Engineer: This site sets greasy side chains on strands and a helix right beside charged ones, so a binder has to cover the grease without stranding the charges. The target is a bacterial DUF4258 domain-containing protein, and the binder is a 92-residue minibinder.

Target: MTNRPHTLDHDVSEEEVEDVLLHPGEDRLGGEGSRVALGKTAGGRYLRVVYVPDPAPSSVFIVTAYELKGKPLAAYKRRLRRKRRR

Starting design: LKLEADPKLRIDDDLNVGPPEGSVVIEVEGDRAVARIAFKGVAALATYDRRTGAVEIIFSSAVLGMSDEELGRLAIRVYRAYKEAKRRLAAQ

Here is the predicted structure of the unmutated complex.
């Protein structure tokens, strides 16, 4: 066995992606109409999901999803705390 | 909420044979379409099978070095190629 396709970063399930997309902590424009959602799954993982909305039918095309770690995770958490202040 | 592509994205280190840099090639055969995308030194292969509705995306390992903006621009190109591939199959 030489090389096999493998997931980008860690295996991310459809359910985990749905968790983030349904309740994102952050969802912003990516490039040229793509979008980026960041959020926490029910299992406690933090993901970045790169996707493209498909308006007909109302659905999303997932391009990549991977776990946030290290400095990007810390930065996201800091931004999230600032948004939740009263 | 409906997801169109398999959220498990794959990397294949052997995905090095593709179209000229910055281009997209779509091939349709029977019930399948294959789109090959080259962008910013990254190769992507998207396949669509109209019998099952299955969509798979495989990237060269260079995808791991892309900035967020570059990845978003690649994402749009993959999506557009997928939509065009789907359109061509429907037109048969």

Analyst: Every structure and binding outcome here is a computed prediction, with nothing measured in an assay. Each round is compared with the baseline, the best design so far.

Engineer: Does A75F, in the binder's second helix, make it stick better?

Analyst: No, predicted binding is far worse. The binder's Ala75 rests against target Val63, but with phenylalanine there is no reliable model of the complex. The ring probably needs more room than this spot offers.

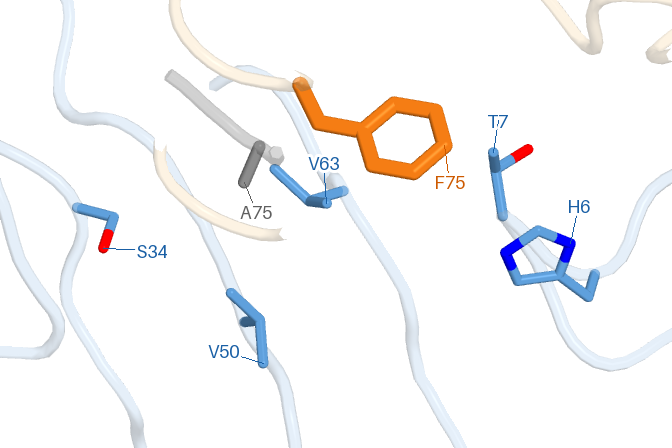
A75F near target Ser34, Val50 and Val63, with the old side chain gray, the new one orange and target residues blue. These views use one predicted model apiece and draw its polar contacts as dashes; only those that persist from model to model count as bonds in the text.

Engineer: Is I57F, in the binder's fifth strand, tighter or looser?

Analyst: Looser, as modelled. The ring touches target Phe61 and Val63, just as isoleucine does. Elsewhere, binder Glu4 loses its hydrogen bond to target Ser59, and binder Asp6 approaches the like charge of target Glu14. The extra bulk may shift the fit without reaching anything new.

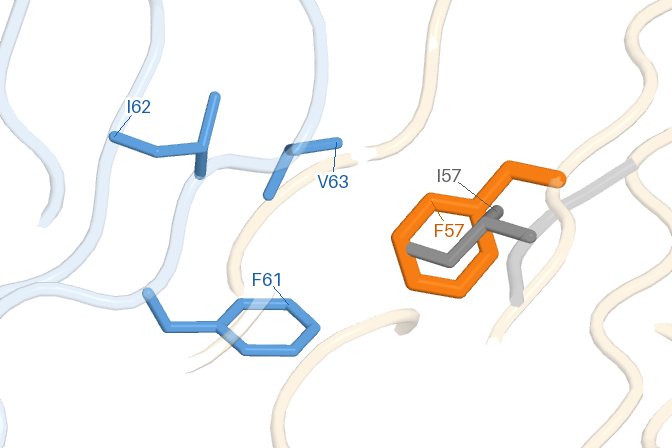
I57F with target Phe61, Ile62 and Val63.

Engineer: Tell me what L9Y with I76L does to affinity.

Analyst: It lowers predicted affinity sharply, and no dependable pose emerges. Binder Leu9, in the first strand, only grazes the target, while Ile76, in the second helix, lies across target Glu32, Gly33, Ser34 and Val52. Leucine's different branching might spoil that fit, but either substitution could be responsible.

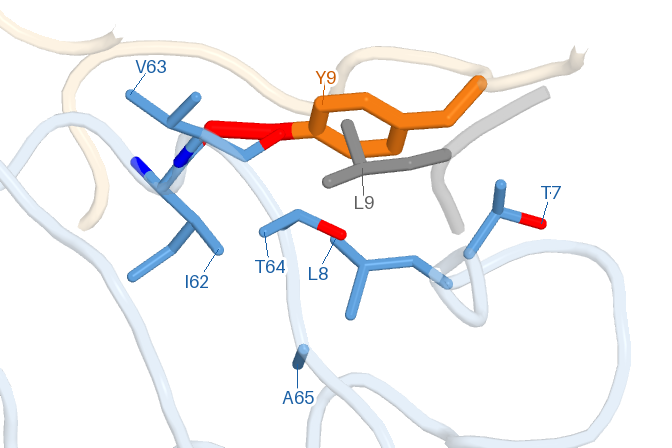
L9Y with target Leu8 and Ile62 through Ala65.

Engineer: Would A5I with L9Q be an upgrade?

Analyst: No, a predicted downgrade. In the binder's opening loop, Ile5 keeps alanine's contact with target Ile62 but loses Phe61. Binder Gln9 gains a hydrogen bond to the backbone of target Val63, while binder Arg80 loses its salt bridge to target Glu32. The new bond apparently cannot offset the losses.

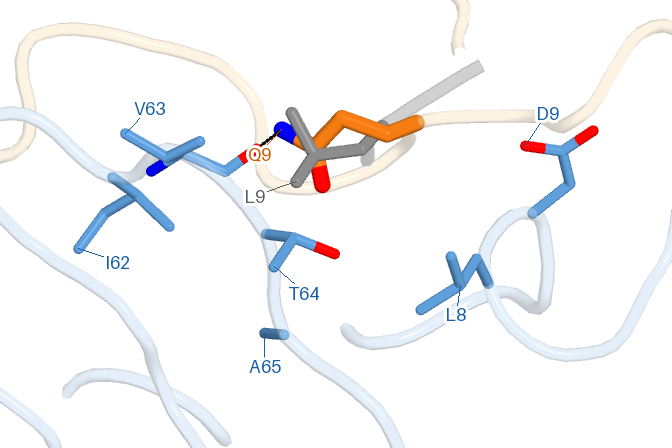
L9Q with target Leu8, Asp9 and Ile62 through Ala65.

Engineer: What does A75V do to the interaction?

Analyst: It greatly loosens the predicted interaction. Alanine's fit against target Val63 gives way to an uncertain pose. With both valine and phenylalanine faring badly, I infer that the helix sits too close here for larger side chains.

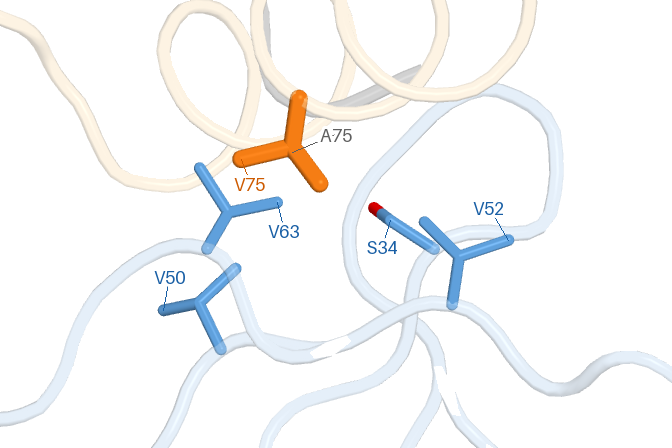
A75V with target Ser34, Val50, Val52 and Val63.

Engineer: Does P7F, at the start of the binder's first strand, help it stick?

Analyst: Yes, predicted binding improves, and this becomes the baseline. Binder Phe7 keeps proline's contacts with target Glu14 and Val17, reaches Ile62, and hydrogen-bonds through its backbone to Glu14. Phenylalanine offers a broad greasy face and a backbone NH that proline lacks, and both may help. Binder Tyr79 also gains a hydrogen bond to target Asp54.

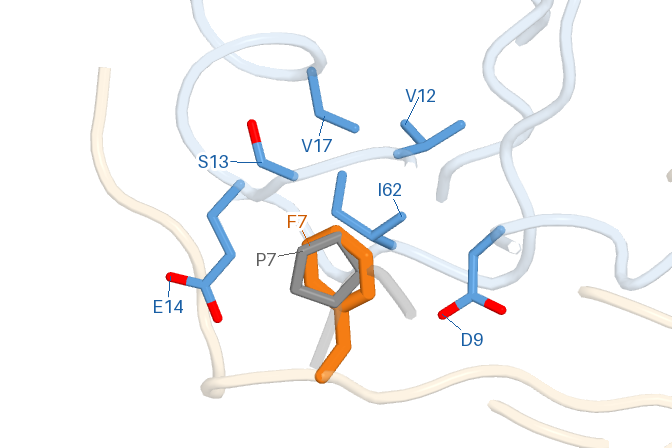
P7F with target Glu14, Val17 and Ile62.

Engineer: Is the variant with L9R and R77F tighter or looser?

Analyst: Much looser in the prediction, with no trustworthy pose. Binder Leu9 now lies against target Val63 and Thr64, where arginine would bring charge to a partly greasy surface. Replacing Arg77 in the second helix removes a salt bridge to target Glu32. Either could be costly.

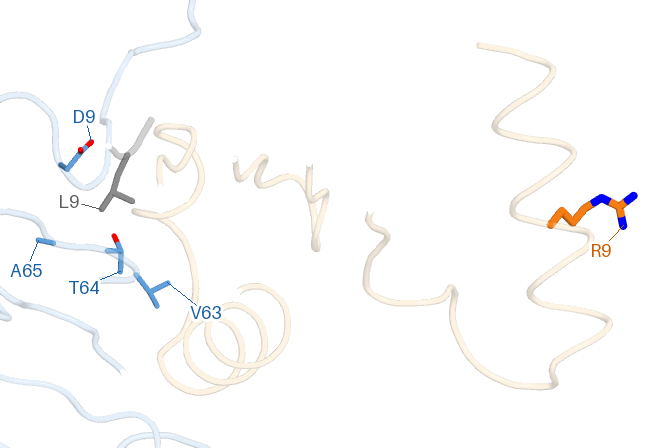
L9R overlaid on the baseline's pose, with target Asp9, Val63, Thr64 and Ala65.

Engineer: How does affinity respond to L9Y with Y79M?

Analyst: Computed affinity falls steeply, and the binder's placement is uncertain. Its Tyr79, in the second helix, covers target Val52 and Phe61 and hydrogen-bonds to Asp54, a dual role methionine cannot fill. Tyr9 also adds bulk beside target Val63 and Thr64, so the cause stays ambiguous.

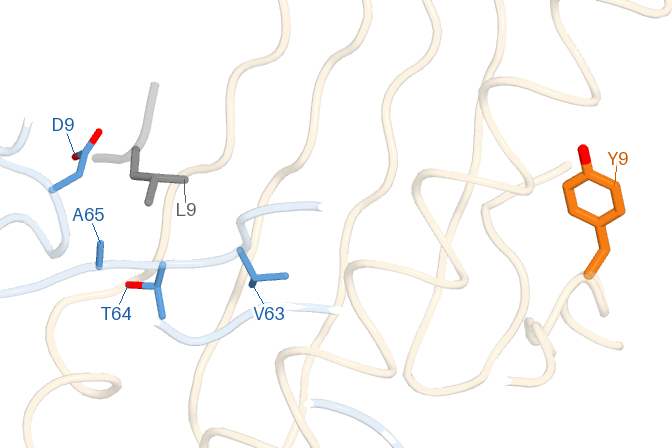
L9Y overlaid on the baseline's pose, with target Asp9, Val63, Thr64 and Ala65.

Engineer: Suppose someone swaps in L3D and L9Y. Is that an upgrade?

Analyst: No, a large predicted downgrade. Binder Leu3, in the opening loop, nestles against target Glu14, Glu18 and Ile62, whereas aspartate merely brushes Ser59, plausibly repelled by the glutamates. Binder Leu1 and Lys2 lose contacts too. Tyr9 hydrogen-bonds to the backbone of target Ile62 and Val63, but that does not rescue the pair.

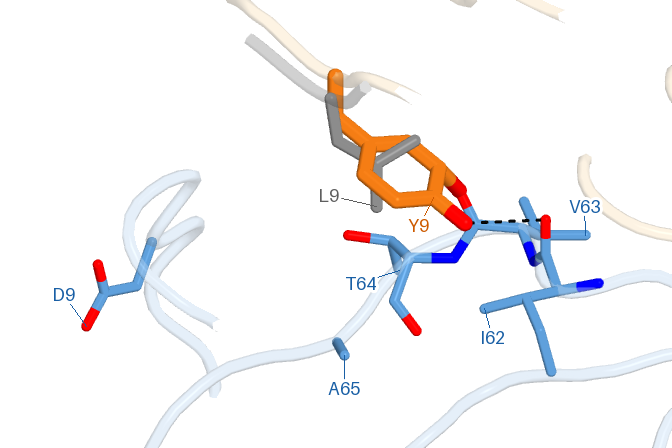
L9Y with target Asp9 and Ile62 through Ala65.

Engineer: Say what L9I with R80Y does to the interaction.

Analyst: The modelled interaction loosens a great deal, leaving no convincing pose. Tyrosine cannot replace the salt bridge from binder Arg80, in the second helix, to target Glu32. Isoleucine at binder position 9 looks mild, but its branching could disturb the fit against target Val63 and Thr64.

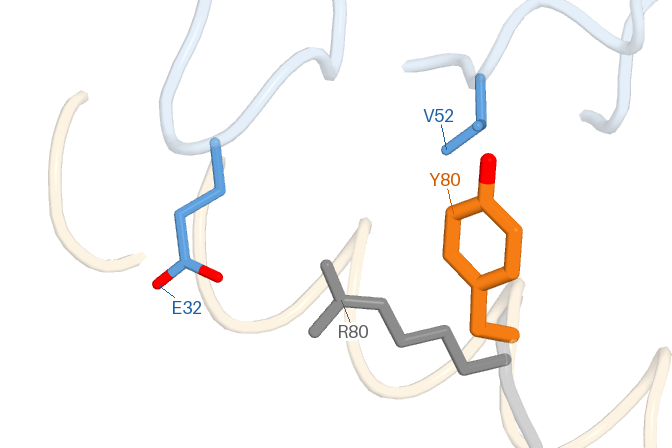
R80Y overlaid on the baseline's pose, with target Glu32 and Val52.

Engineer: Do F7T and I76A together make the binder stick better?

Analyst: No, predicted binding is far worse. Binder Thr7 loses the ring's hold on target Glu14 and Val17, only skimming Phe61 and Ile62. Binder Ala76 keeps target Glu32 but no longer reaches Gly33, Ser34 or Val52. Both smaller side chains leave surface uncovered, and their costs cannot be separated.

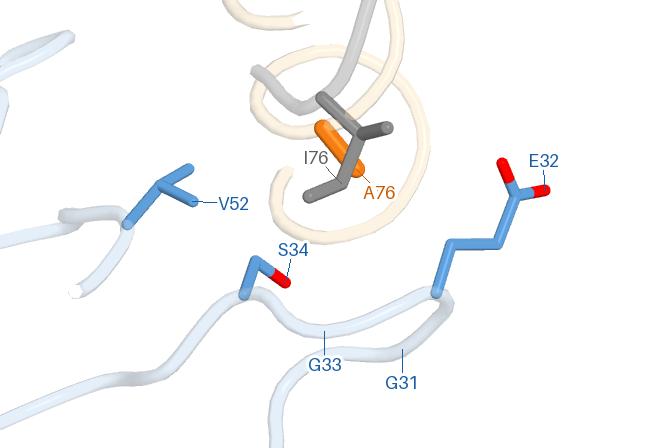
I76A with target Gly31 through Ser34 and Val52.

Engineer: Is L3F with D12S tighter or looser than the baseline?

Analyst: Tighter, by prediction, and both substitutions carry forward. Binder Phe3 keeps leucine's contacts and adds target Val17 and Val60, apparently filling more of the groove between helix and strand. In the binder's first strand, Asp12 has no steady partner, and serine just grazes target Leu8. The ring is the more visible explanation, but shedding a negative charge may help too.

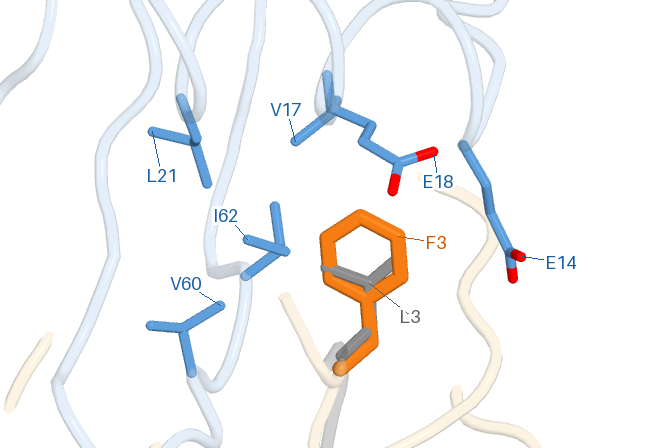
L3F with target Glu14, Val17, Glu18, Val60 and Ile62.

Engineer: What do F3Y and R77F do to affinity?

Analyst: They lower expected affinity sharply, with no reliable pose. Tyrosine would add a hydroxyl where binder Phe3 meets target Val17, Val60 and Ile62, and burying one without a partner is costly. R77F again removes a salt bridge to target Glu32, so the hydroxyl cannot be singled out.

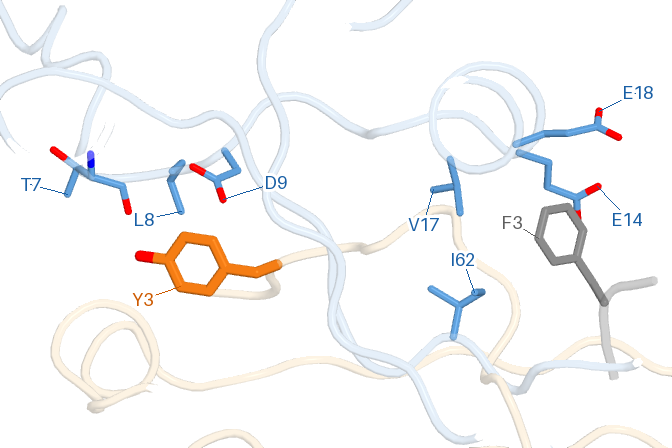
F3Y overlaid on the baseline's pose, with target Glu14, Val17, Glu18 and Ile62.

Engineer: Would F59L with G65S be an upgrade?

Analyst: Yes, a predicted upgrade, and the pair joins the baseline. In the binder's fifth strand, Phe59 touches target Val63 and Thr64, while leucine keeps only Thr64. Position 65, in its first helix, has no steady target contact as glycine or serine. The contacts do not explain this gain.

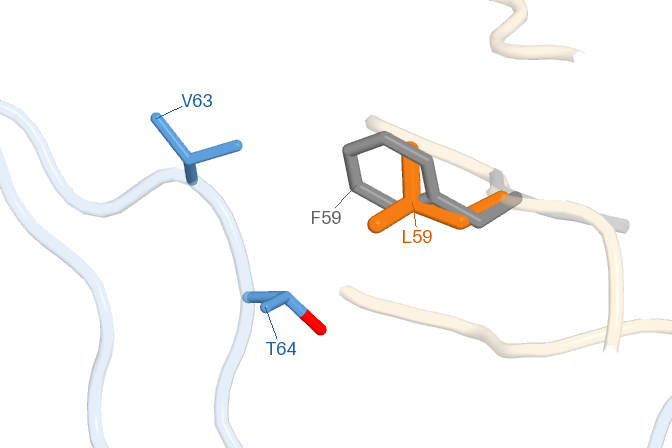
F59L with target Val63 and Thr64.

Engineer: What does L71W, in the binder's second helix, do to the interaction?

Analyst: It loosens it greatly in the model. Binder Leu71 touches target Val50, and tryptophan adds Arg48, Thr64 and Tyr66. The longer reach does not account for the loss, though the large ring may strain the fit. Touching more residues need not mean fitting better.

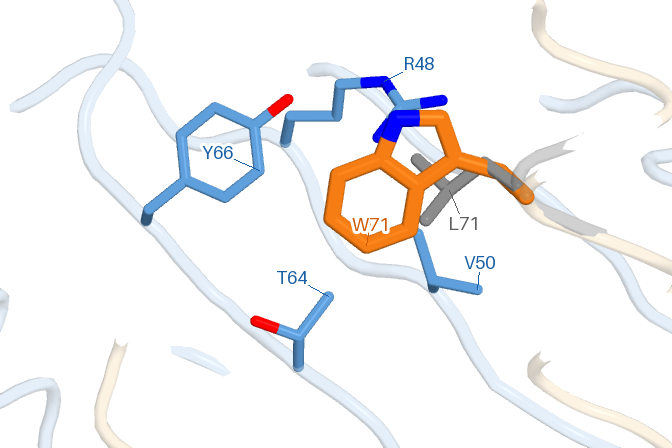
L71W with target Arg48, Val50, Thr64 and Tyr66.

Engineer: Does Y82I, further along that helix, improve binding?

Analyst: No, predicted binding is worse. Both side chains touch target Phe61, but isoleucine may cover that ring less well than another aromatic does. Binder Glu4 also loses its hydrogen bond to target Ser59, and binder Leu9 its contact with target Ala65.

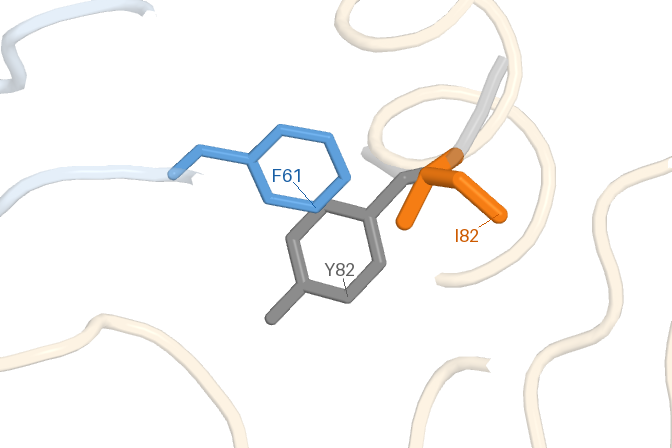
Y82I with target Phe61.

Engineer: Is F7G with L71F tighter or looser?

Analyst: Far looser as predicted, and the pose is unresolved. Glycine at binder position 7 removes the ring lying against target Glu14, Val17 and Ile62, while Phe71 adds bulk by target Val50. Both echo earlier losses, and neither is isolated here.

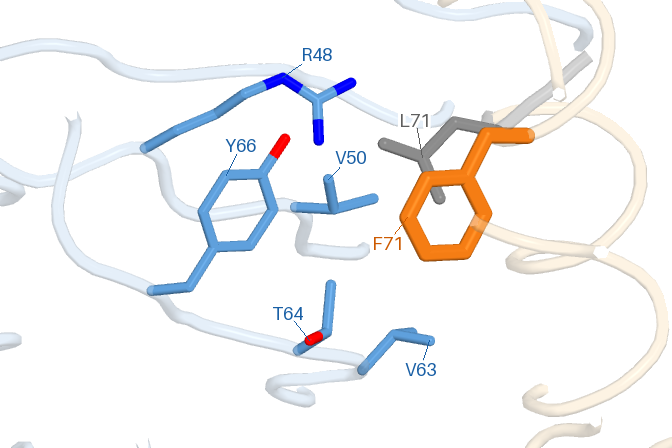
L71F with target Arg48, Val50, Val63, Thr64 and Tyr66.

Engineer: Which design is best overall?

Analyst: The one carrying L3F, P7F, D12S, F59L and G65S. Its predicted binding is far better than the starting design's, and its interface is modelled with confidence.

Final design: LKFEADFKLRISDDLNVGPPEGSVVIEVEGDRAVARIAFKGVAALATYDRRTGAVEIILSSAVLSMSDEELGRLAIRVYRAYKEAKRRLAAQ

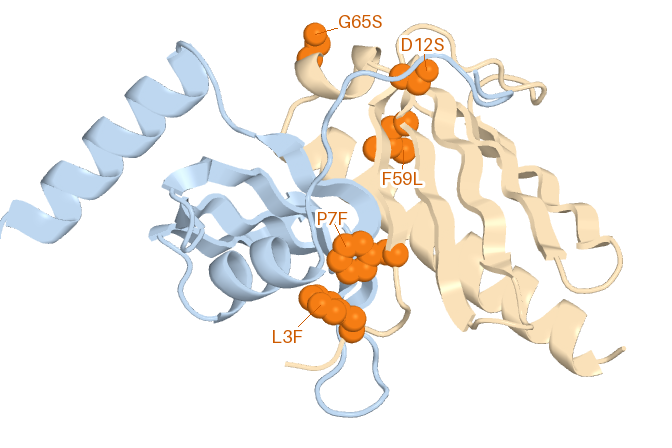
The final complex, with the target pale blue, the binder pale orange and side chains that differ from the start as orange spheres.

Engineer: So what does this target want from a binder?

Analyst: The predictions favor phenylalanines at binder positions 3 and 7, against target Val17 and Ile62, with only Phe7 supported by a lone substitution. Backbone hydrogen bonds from binder Lys2 and Glu4 to target Val60 hold the neighboring loop.

Over target Val50, Val52, Phe61 and Val63, they favor closely sized binder side chains: small Ala75, aliphatic Ile57, Leu71 and Ile76, and aromatic Tyr79 and Tyr82. At the rim, the favored design pairs its Arg73, Arg77 and Arg80 with target Glu32, its Lys83 with target Asp54, and its Asp68 with target Arg28 and Arg48.

The clearest things to avoid are extra bulk at binder positions 57, 71 and 75 and trading the ring at 82 for isoleucine. On weaker evidence, from paired substitutions, the predictions also disfavor polar groups at 3, shrinking 7 or 76, replacing Leu9 or Tyr79, and giving up the arginines that face target Glu32.